The target was ferrous iron transport protein A from Bacteria, and the binder was a nanobody, numbered here sequentially along its chain.

Target sequence: MDRISIIDLKKGEQAVIVSHHGGRVFERRMSSLGLRPNAVIKKISSQLFRGPVTVQVGNSQVALGHGMARRIYVERIGNE

Starting nanobody: QVQLQESGGGLVQPGGSLRLSCSASGSIRSIQNAGWYRQALGKQRELVANILSSGNTYYIDSVKGRFTISRDNAKNMVYLQMNSLKPEDTAVYFCNAYIKPRDPSRPDEDYWGQGTQVTVSS

Structure prediction before any mutation:
């Protein structure tokens, strides 16, 4: 399956957001941070022991808790 | 300078069809992913469909089976074929694309069109 969560994305990889798996409040909150469907993100960092995941979207970096990050699904941009 | 321009909107009766086009112009190496959003009066802008560089497509449930997104990479065009149109499809439709510029020292980034009105009424 080409669709994976942000958790499974590797550091430095870019991907396109294809869906959110959460309620309406979650979807609205993620979209307000620029984490909308069809947005391109780059995984900047993740912490050990299920810590926050930081992604770049446009000119902004957004830190997501593990529980939130696992609910955002992406497809890797395969240019290589 | 990269620009996106939508066309093909208009007034149509329920059950009718329209085809939207999005033309990307400027110094472009490639369109990576592209999509169509829509915004009805008084509502938030929502994704309708997108198409990735892989060719994979995604649609919101309310348009599955009725709308088809496609692209022509040689012409830098993105299309949305809208069939079996319903009054709830009435909205301004926006093209969005993540574009790799011809100059490799410049970053890939998002672009938006100005929107085209689609009105479905009897």
């Amino acid at each position: 399956m080409d669709r994976i969560s942000i958790i499974d994305l590797k550091k430095g990889e870019q991907a396109v957001i294809v869906s959110h798996h959460g309620g309406r409040v979650f979807e609205r909150r993620m979209s307000s941070l620029g984490l909308r469907p069809n947005a391109v993100i780059k995984k900047i960092s993740s912490q050990l022991f299920r810590g926050p995941v930081t992604v770049q979207v446009g000119n902004s970096q957004v830190a997501l808790g593990h529980g939130m990050a696992r609910r955002i699904y992406v497809e890797r941009i395969g240019n290589e | 300078q990269v620009q996106l321009q939508e066309s093909g909107g208009g007034l149509v009766q329920p059950g009718g069809s329209l085809r939207l086009s999005c033309s990307a112009s400027g110094s472009i190496r490639s369109i990576q992913n592209a999509g169509w959003y829509r915004q009805a009066l008084g509502k938030q802008r929502e994704l309708v469909a997108n198409i990735l560089s892989s060719g994979n497509t995604y649609y919101i449930d309310s348009v599955k089976g009725r709308f088809t997104i496609s692209r022509d990479n040689a012409k830098n065009m993105v299309y949305l074929q809208m069939n079996s149109l319903k009054p709830e499809d009435t909205a301004v439709y926006f093209c969005n694309a993540y574009i790799k510029p011809r100059d490799p020292s410049r970053p890939d980034e998002d672009y938006w069109g100005q929107g085209t009105q689609v009105t479905v009424s009897s």

The structures were modelled, and every statement about better or worse binding rests on a computed interface score, not on a measurement.

## Variant 1: Y98S

For the nanobody in complex with the target, Y98S was predicted to be a strongly affinity-reducing change. In the starting design, which served as the first template, Y98 in CDR3 packed against the target's V40, a strand residue. With serine there, the model gave no reliable placement of the interface. A likely reason is that serine, small and polar, offers little to a hydrophobic partner such as V40. The template stayed as it was.

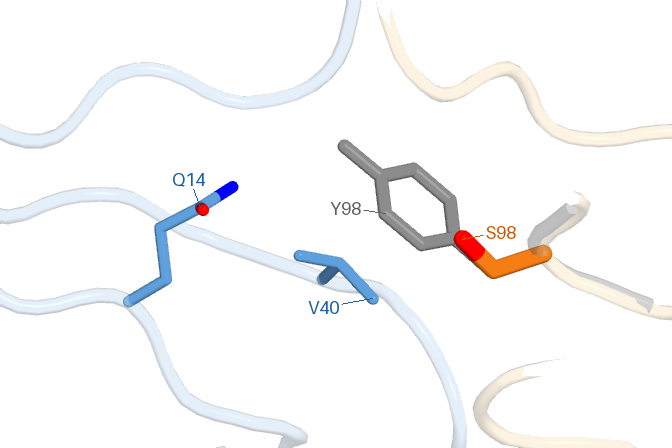
Close-up of Y98S laid onto the earlier design's pose, with the old side chain in gray, the new one in orange and target residues Q14 and V40 in blue. Each close-up shows one of several predicted models, with close polar atoms joined by dashes; the discussion ignores those that don't recur across predictions.

## Variant 2: N56G

In terms of binding the target, N56G presumably made the nanobody far inferior to the template. N56, in CDR2, hydrogen-bonded to the target's D2 and E75 and also packed on E75. Glycine has no side chain with which to replace those contacts, which probably contributed to the loss, and the modelled pose was no longer dependable. The change was not kept.

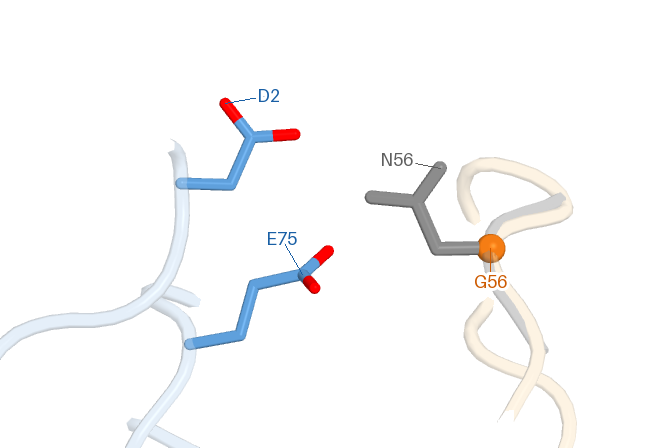
Close-up of N56G laid onto the earlier design's pose, with target residues D2 and E75.

## Variant 3: N56R

What the N56R variant did to predicted binding, relative to the template, was reduce it greatly. The same N56 contacts with D2 and E75 were at stake, and again no trustworthy pose emerged. Charge alone would have suggested the opposite, since arginine is positive and both target residues are acidic. The contacts do not explain the result. The starting design remained the template.

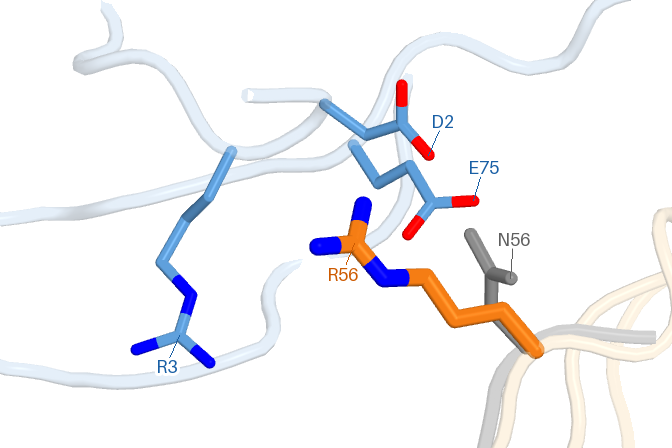
Close-up of N56R laid onto the earlier design's pose, with target residues D2, R3 and E75.

## Variant 4: Y58H

Were the nanobody to take on Y58H, the expected result would be a loss of binding, plain but not among the largest. Y58, also in CDR2, packed on the target's V18 and hydrogen-bonded to E75. The model could not place H58 with confidence. Histidine is smaller and more polar than tyrosine, so it may have suited V18 less well. Y58 was retained.

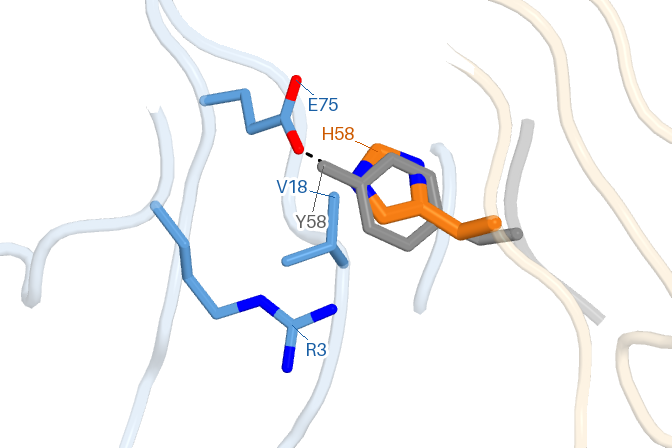
Close-up of Y58H, with target residues R3, V18 and E75.

## Variant 5: S30R

The nanobody bearing S30R was predicted to stick to the target better than the template. S30, in CDR1, had made no lasting contact with the target. R30 reached the target's last residue, E80, where its side chain hydrogen-bonded to the backbone. The positive charge of arginine near an acidic residue may also have helped. S30R was carried forward into a new template.

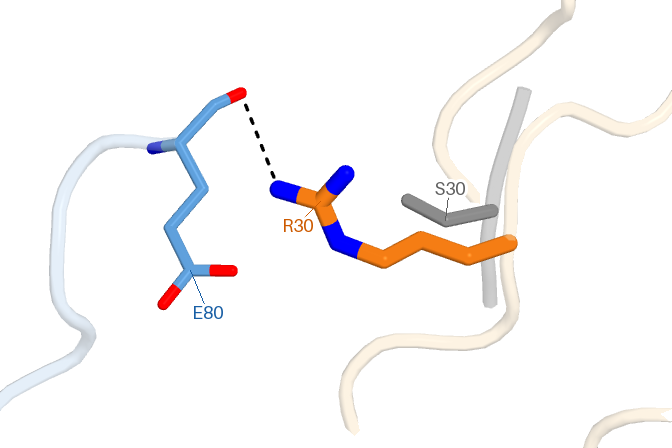
Close-up of S30R, with target residue E80.

## Variant 6: S54I + Y58I

For the nanobody in complex with the target, S54I + Y58I was predicted to be a strongly affinity-reducing pair of changes. Both positions lie in CDR2. S54 had hydrogen-bonded to the target's E75, as had Y58, which also packed on V18. Neither isoleucine was placed reliably. An isoleucine side chain cannot hydrogen-bond, so both links to E75 were probably forfeited, although the pair does not show which change cost more. The template kept S54 and Y58.

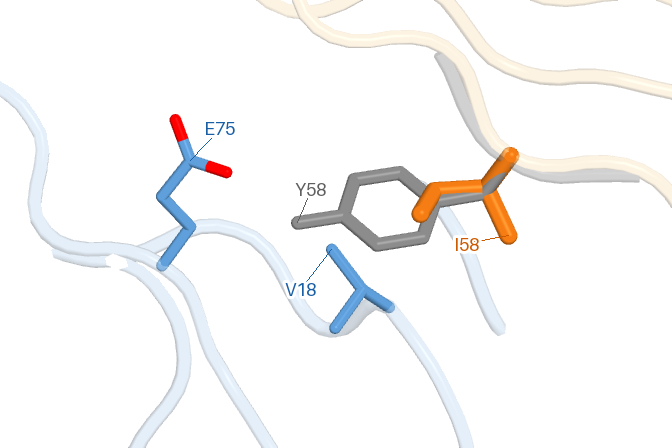
Close-up of Y58I laid onto the earlier design's pose, with target residues V18 and E75.

## Variant 7: Y98V

In terms of binding the target, Y98V presumably made the nanobody superior to the template. Where Y98 had packed on V40 alone, V98 packed on the target's V16, N38 and V40. The pose also shifted. The side chain of K100 gained a hydrogen bond to the backbone of G78, D108 packed on I77 and D110 on N38, while N33 lost its hydrogen bonds to N38 and Y37 lost one to R36. Valine is compact and hydrophobic, which probably suited V16 and V40. Y98V joined S30R in the template.

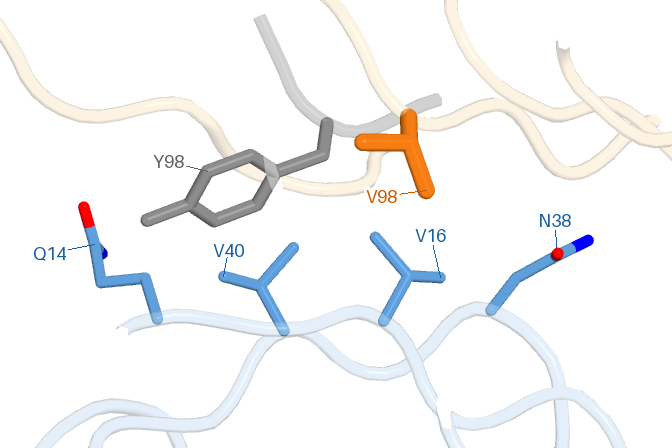
Close-up of Y98V, with target residues Q14, V16, N38 and V40.

## Variant 8: R29Y + P107H

What the R29Y + P107H variant did to predicted binding, relative to the template, was reduce it greatly. R29, in CDR1, had only grazed the target's E80, and Y29 made no stable contact. In CDR3, position 107 touched Q14 marginally both before and after. Elsewhere, N50 lost its hydrogen bond to N38, and D110 stopped packing on that residue. Losing a positive charge near E80 may have played a part, but these local contacts were too slight to account for so large a drop. Neither change was kept.

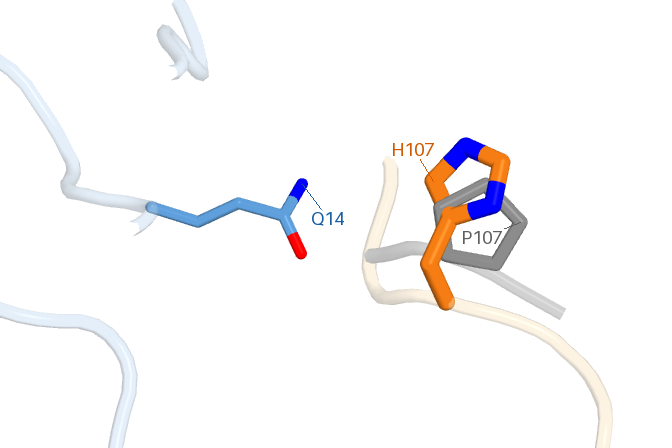
Close-up of P107H, with target residue Q14.

## Variant 9: S53K + E109T

Were the nanobody to take on S53K + E109T, the expected result would be an improvement in binding. S53, in CDR2, had made only a fleeting contact with the target's E75, whereas K53 formed a salt bridge with E80. In CDR3, position 109 stayed at the margin of V40 throughout. N33 gained a hydrogen bond to E75, and V98 no longer packed on V40. The new pairing of opposite charges is the likeliest source of the gain, though the two changes were not separated. Both entered the template.

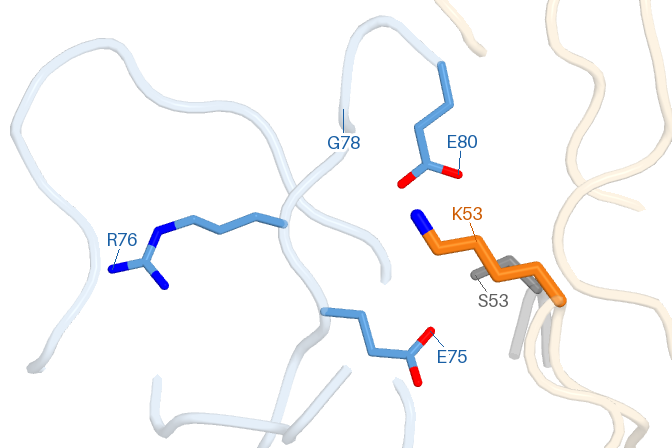
Close-up of S53K, with target residues E75, R76, G78 and E80.

## Variant 10: D110W

The nanobody bearing D110W was predicted to stick to the target far worse than the template. D110, in CDR3, formed a salt bridge with the target's R36, a loop residue, and packed on N38. W110 had no dependable placement. Tryptophan is uncharged and cannot replace the salt bridge, which plausibly explains much of the loss. D110 stayed.

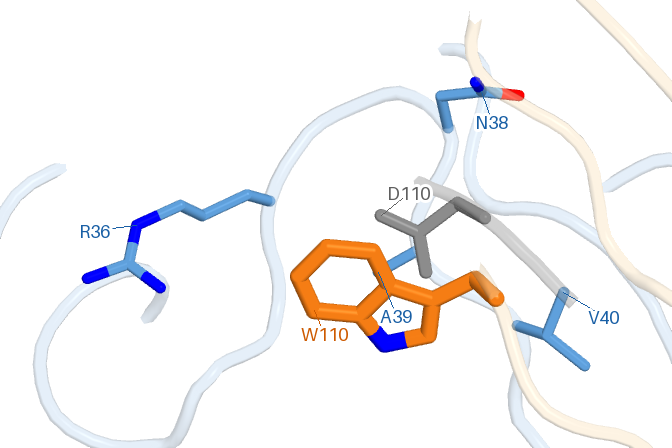
Close-up of D110W, with target residues R36, N38, A39 and V40.

## Variant 11: L52F

For the nanobody in complex with the target, L52F was predicted to be a strongly affinity-reducing change. L52, in CDR2, packed on the target's V18 in the template. Phenylalanine is hydrophobic too, so polarity does not explain the loss; its greater bulk may have been poorly tolerated. The model offered no convincing pose to test that idea. The template was unchanged.

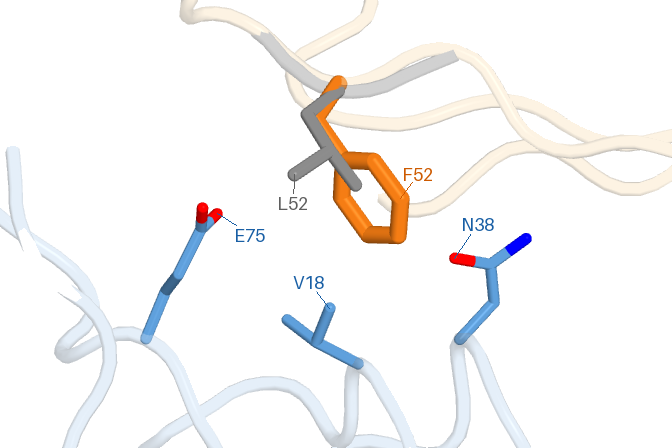
Close-up of L52F laid onto the earlier design's pose, with target residues V18, N38 and E75.

## Variant 12: N50S + K53Y

In terms of binding the target, N50S + K53Y presumably made the nanobody far inferior to the template. Both residues belong to CDR2: N50 hydrogen-bonded to the target's N38, and K53 held its salt bridge with E80. Neither replacement was placed with confidence. Tyrosine lacks the positive charge needed to pair with E80, a probable part of the loss, but the share due to N50S is unknown. N50 and K53 were both retained.

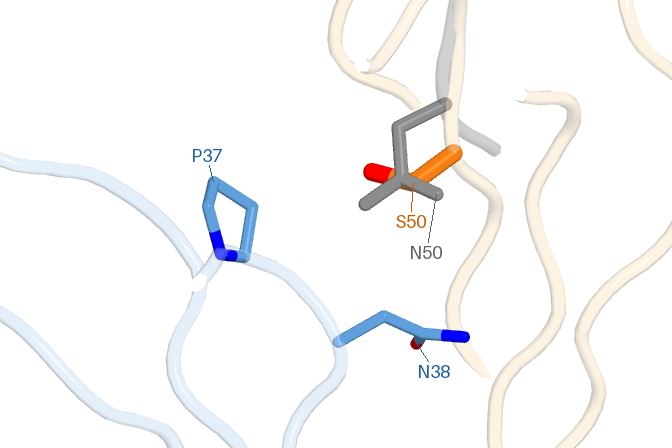
Close-up of N50S, with target residues P37 and N38.

## Variant 13: N50L

What the N50L variant did to predicted binding, relative to the template, was reduce it greatly. Here the new contacts were resolved: L50 packed on the target's V18 and N38 but lost the hydrogen bond to N38. L52 gained packing on E75, Y58 on R3, and N96 a hydrogen bond to R36. Against this, N33 lost its hydrogen bond to E75, Y37 its packing on R36, and K100 its link to the backbone of G78. Leucine's side chain cannot hydrogen-bond, and the added packing evidently did not compensate. N50 stayed in the template.

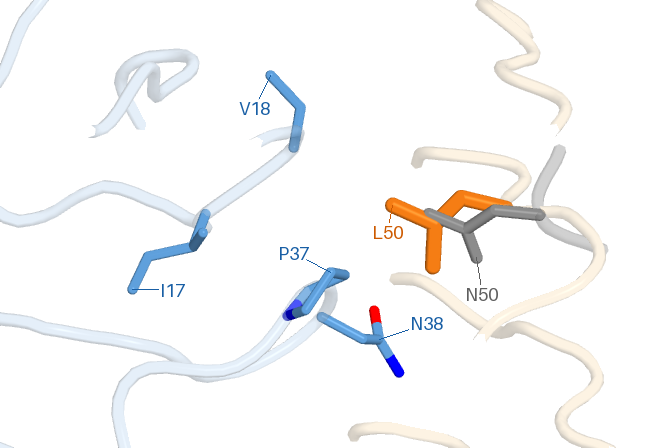
Close-up of N50L, with target residues I17, V18, P37 and N38.

## Variant 14: Q32R + D108V

Were the nanobody to take on Q32R + D108V, the expected result would be an improvement in binding. Q32, in CDR1, had made no lasting contact. R32 formed salt bridges with the target's E75 and E80, packed on E80, and hydrogen-bonded through its side chain to the backbone of R76. In CDR3, position 108 packed on I77 before and after. N33 lost its hydrogen bond to E75, and K100 its link to G78. The arginine's attraction to two acidic residues probably outweighed those losses, though D108V may have contributed. Both changes were carried forward.

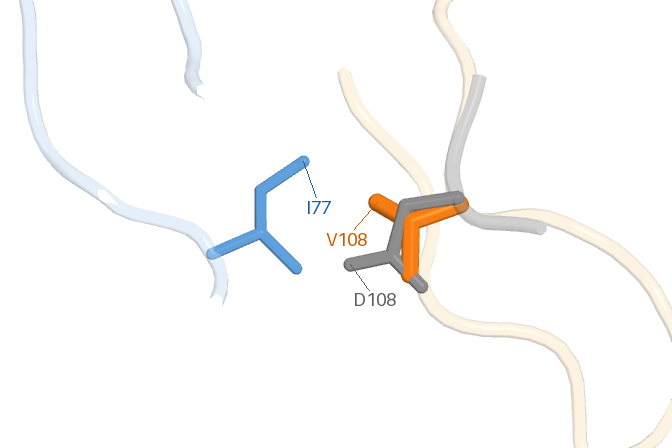
Close-up of D108V, with target residue I77.

## Variant 15: V98L + D110K

The nanobody bearing V98L + D110K was predicted to stick to the target far worse than the template. Both positions are in CDR3. V98 packed on the target's V16 and N38; D110 paired with R36 and packed on N38. The model lost a reliable pose for both. Lysine would have set a positive charge against R36, a likely source of repulsion, but the effect of V98L cannot be isolated. The template kept V98 and D110.

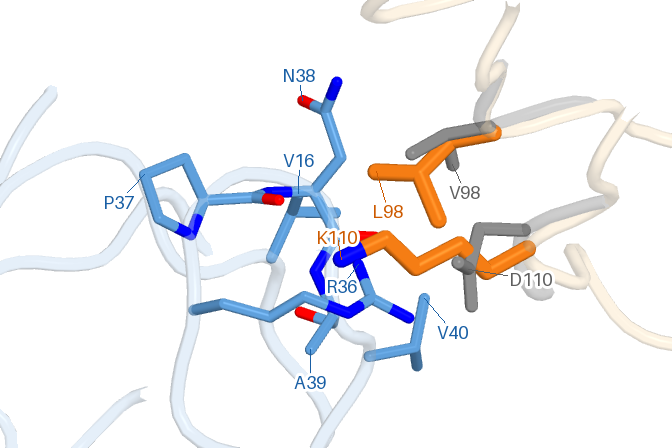
Close-up of V98L + D110K laid onto the earlier design's pose, with target residues V16, R36, P37, N38, A39 and V40.

## Variant 16: N33D + D110R

For the nanobody in complex with the target, N33D + D110R was predicted to be a strongly affinity-reducing pair of changes. N33, in CDR1, had only light contact with the target's V16, V18, N38 and E75, while D110 held its salt bridge with R36 and packed on N38. Neither new residue was placed dependably. Arginine at 110 would have faced R36 with a like charge, a plausible cause, though N33D may have added to the loss. Neither change was adopted.

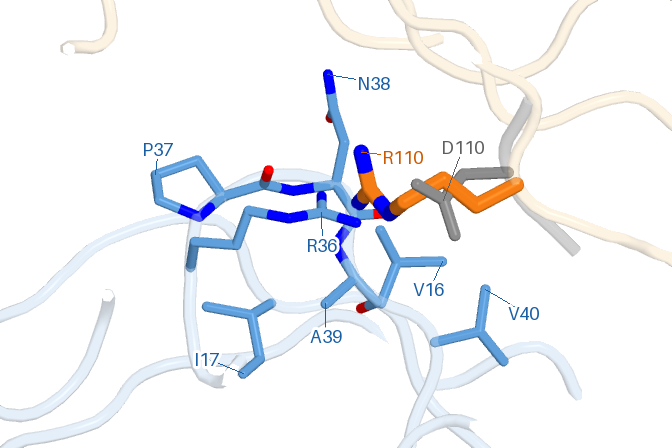
Close-up of D110R laid onto the earlier design's pose, with target residues V16, I17, R36, P37, N38, A39 and V40.

## The final design and what the target favors

The best design overall was the Q32R + D108V variant, which also carried S30R, Y98V, S53K and E109T. It was predicted to bind far better than the starting nanobody.

Final nanobody: QVQLQESGGGLVQPGGSLRLSCSASGSIRRIRNAGWYRQALGKQRELVANILKSGNTYYIDSVKGRFTISRDNAKNMVYLQMNSLKPEDTAVYFCNAVIKPRDPSRPVTDYWGQGTQVTVSS

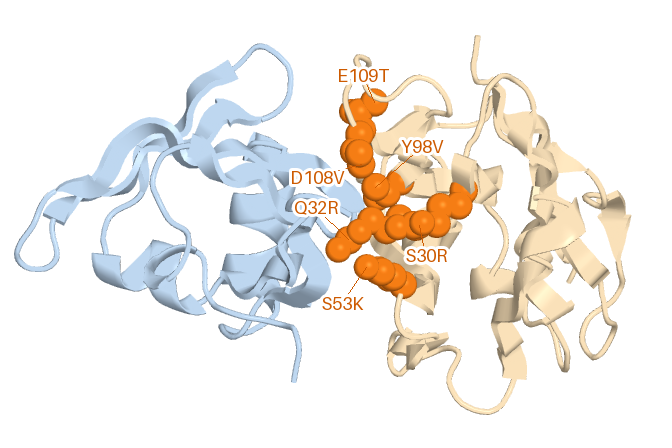
The whole final complex, with the target in pale blue, the nanobody in pale orange and the side chains that differ from the start as orange spheres.

The predictions favored positive side chains opposite the target's acidic E75 and E80. S30R improved the computed result alone, and in the final model R30 formed a salt bridge with E80. R32 and K53 fit the same pattern, but each arrived with a second change, and K53 no longer showed a steady contact in the final model. Positive charge was not welcome everywhere near E75: N56R failed, as did N56G, so asparagine is the safer choice at 56.

Around V16, V18 and V40, the predictions favored hydrophobic side chains of suitable size. At 98, valine surpassed tyrosine and serine failed; leucine was tried only beside D110K. Leucine at 52 was preferred to phenylalanine, and tyrosine at 58 to histidine, with isoleucine there tested only beside S54I. V108 packed on I77, but its own contribution remains unresolved.

Opposite N38, position 50 favored asparagine, which can hydrogen-bond, over leucine; serine was tested only alongside K53Y. Opposite R36, position 110 favored a negative side chain. Tryptophan failed there alone, and lysine and arginine failed in pairs, so removing or reversing that charge is best avoided.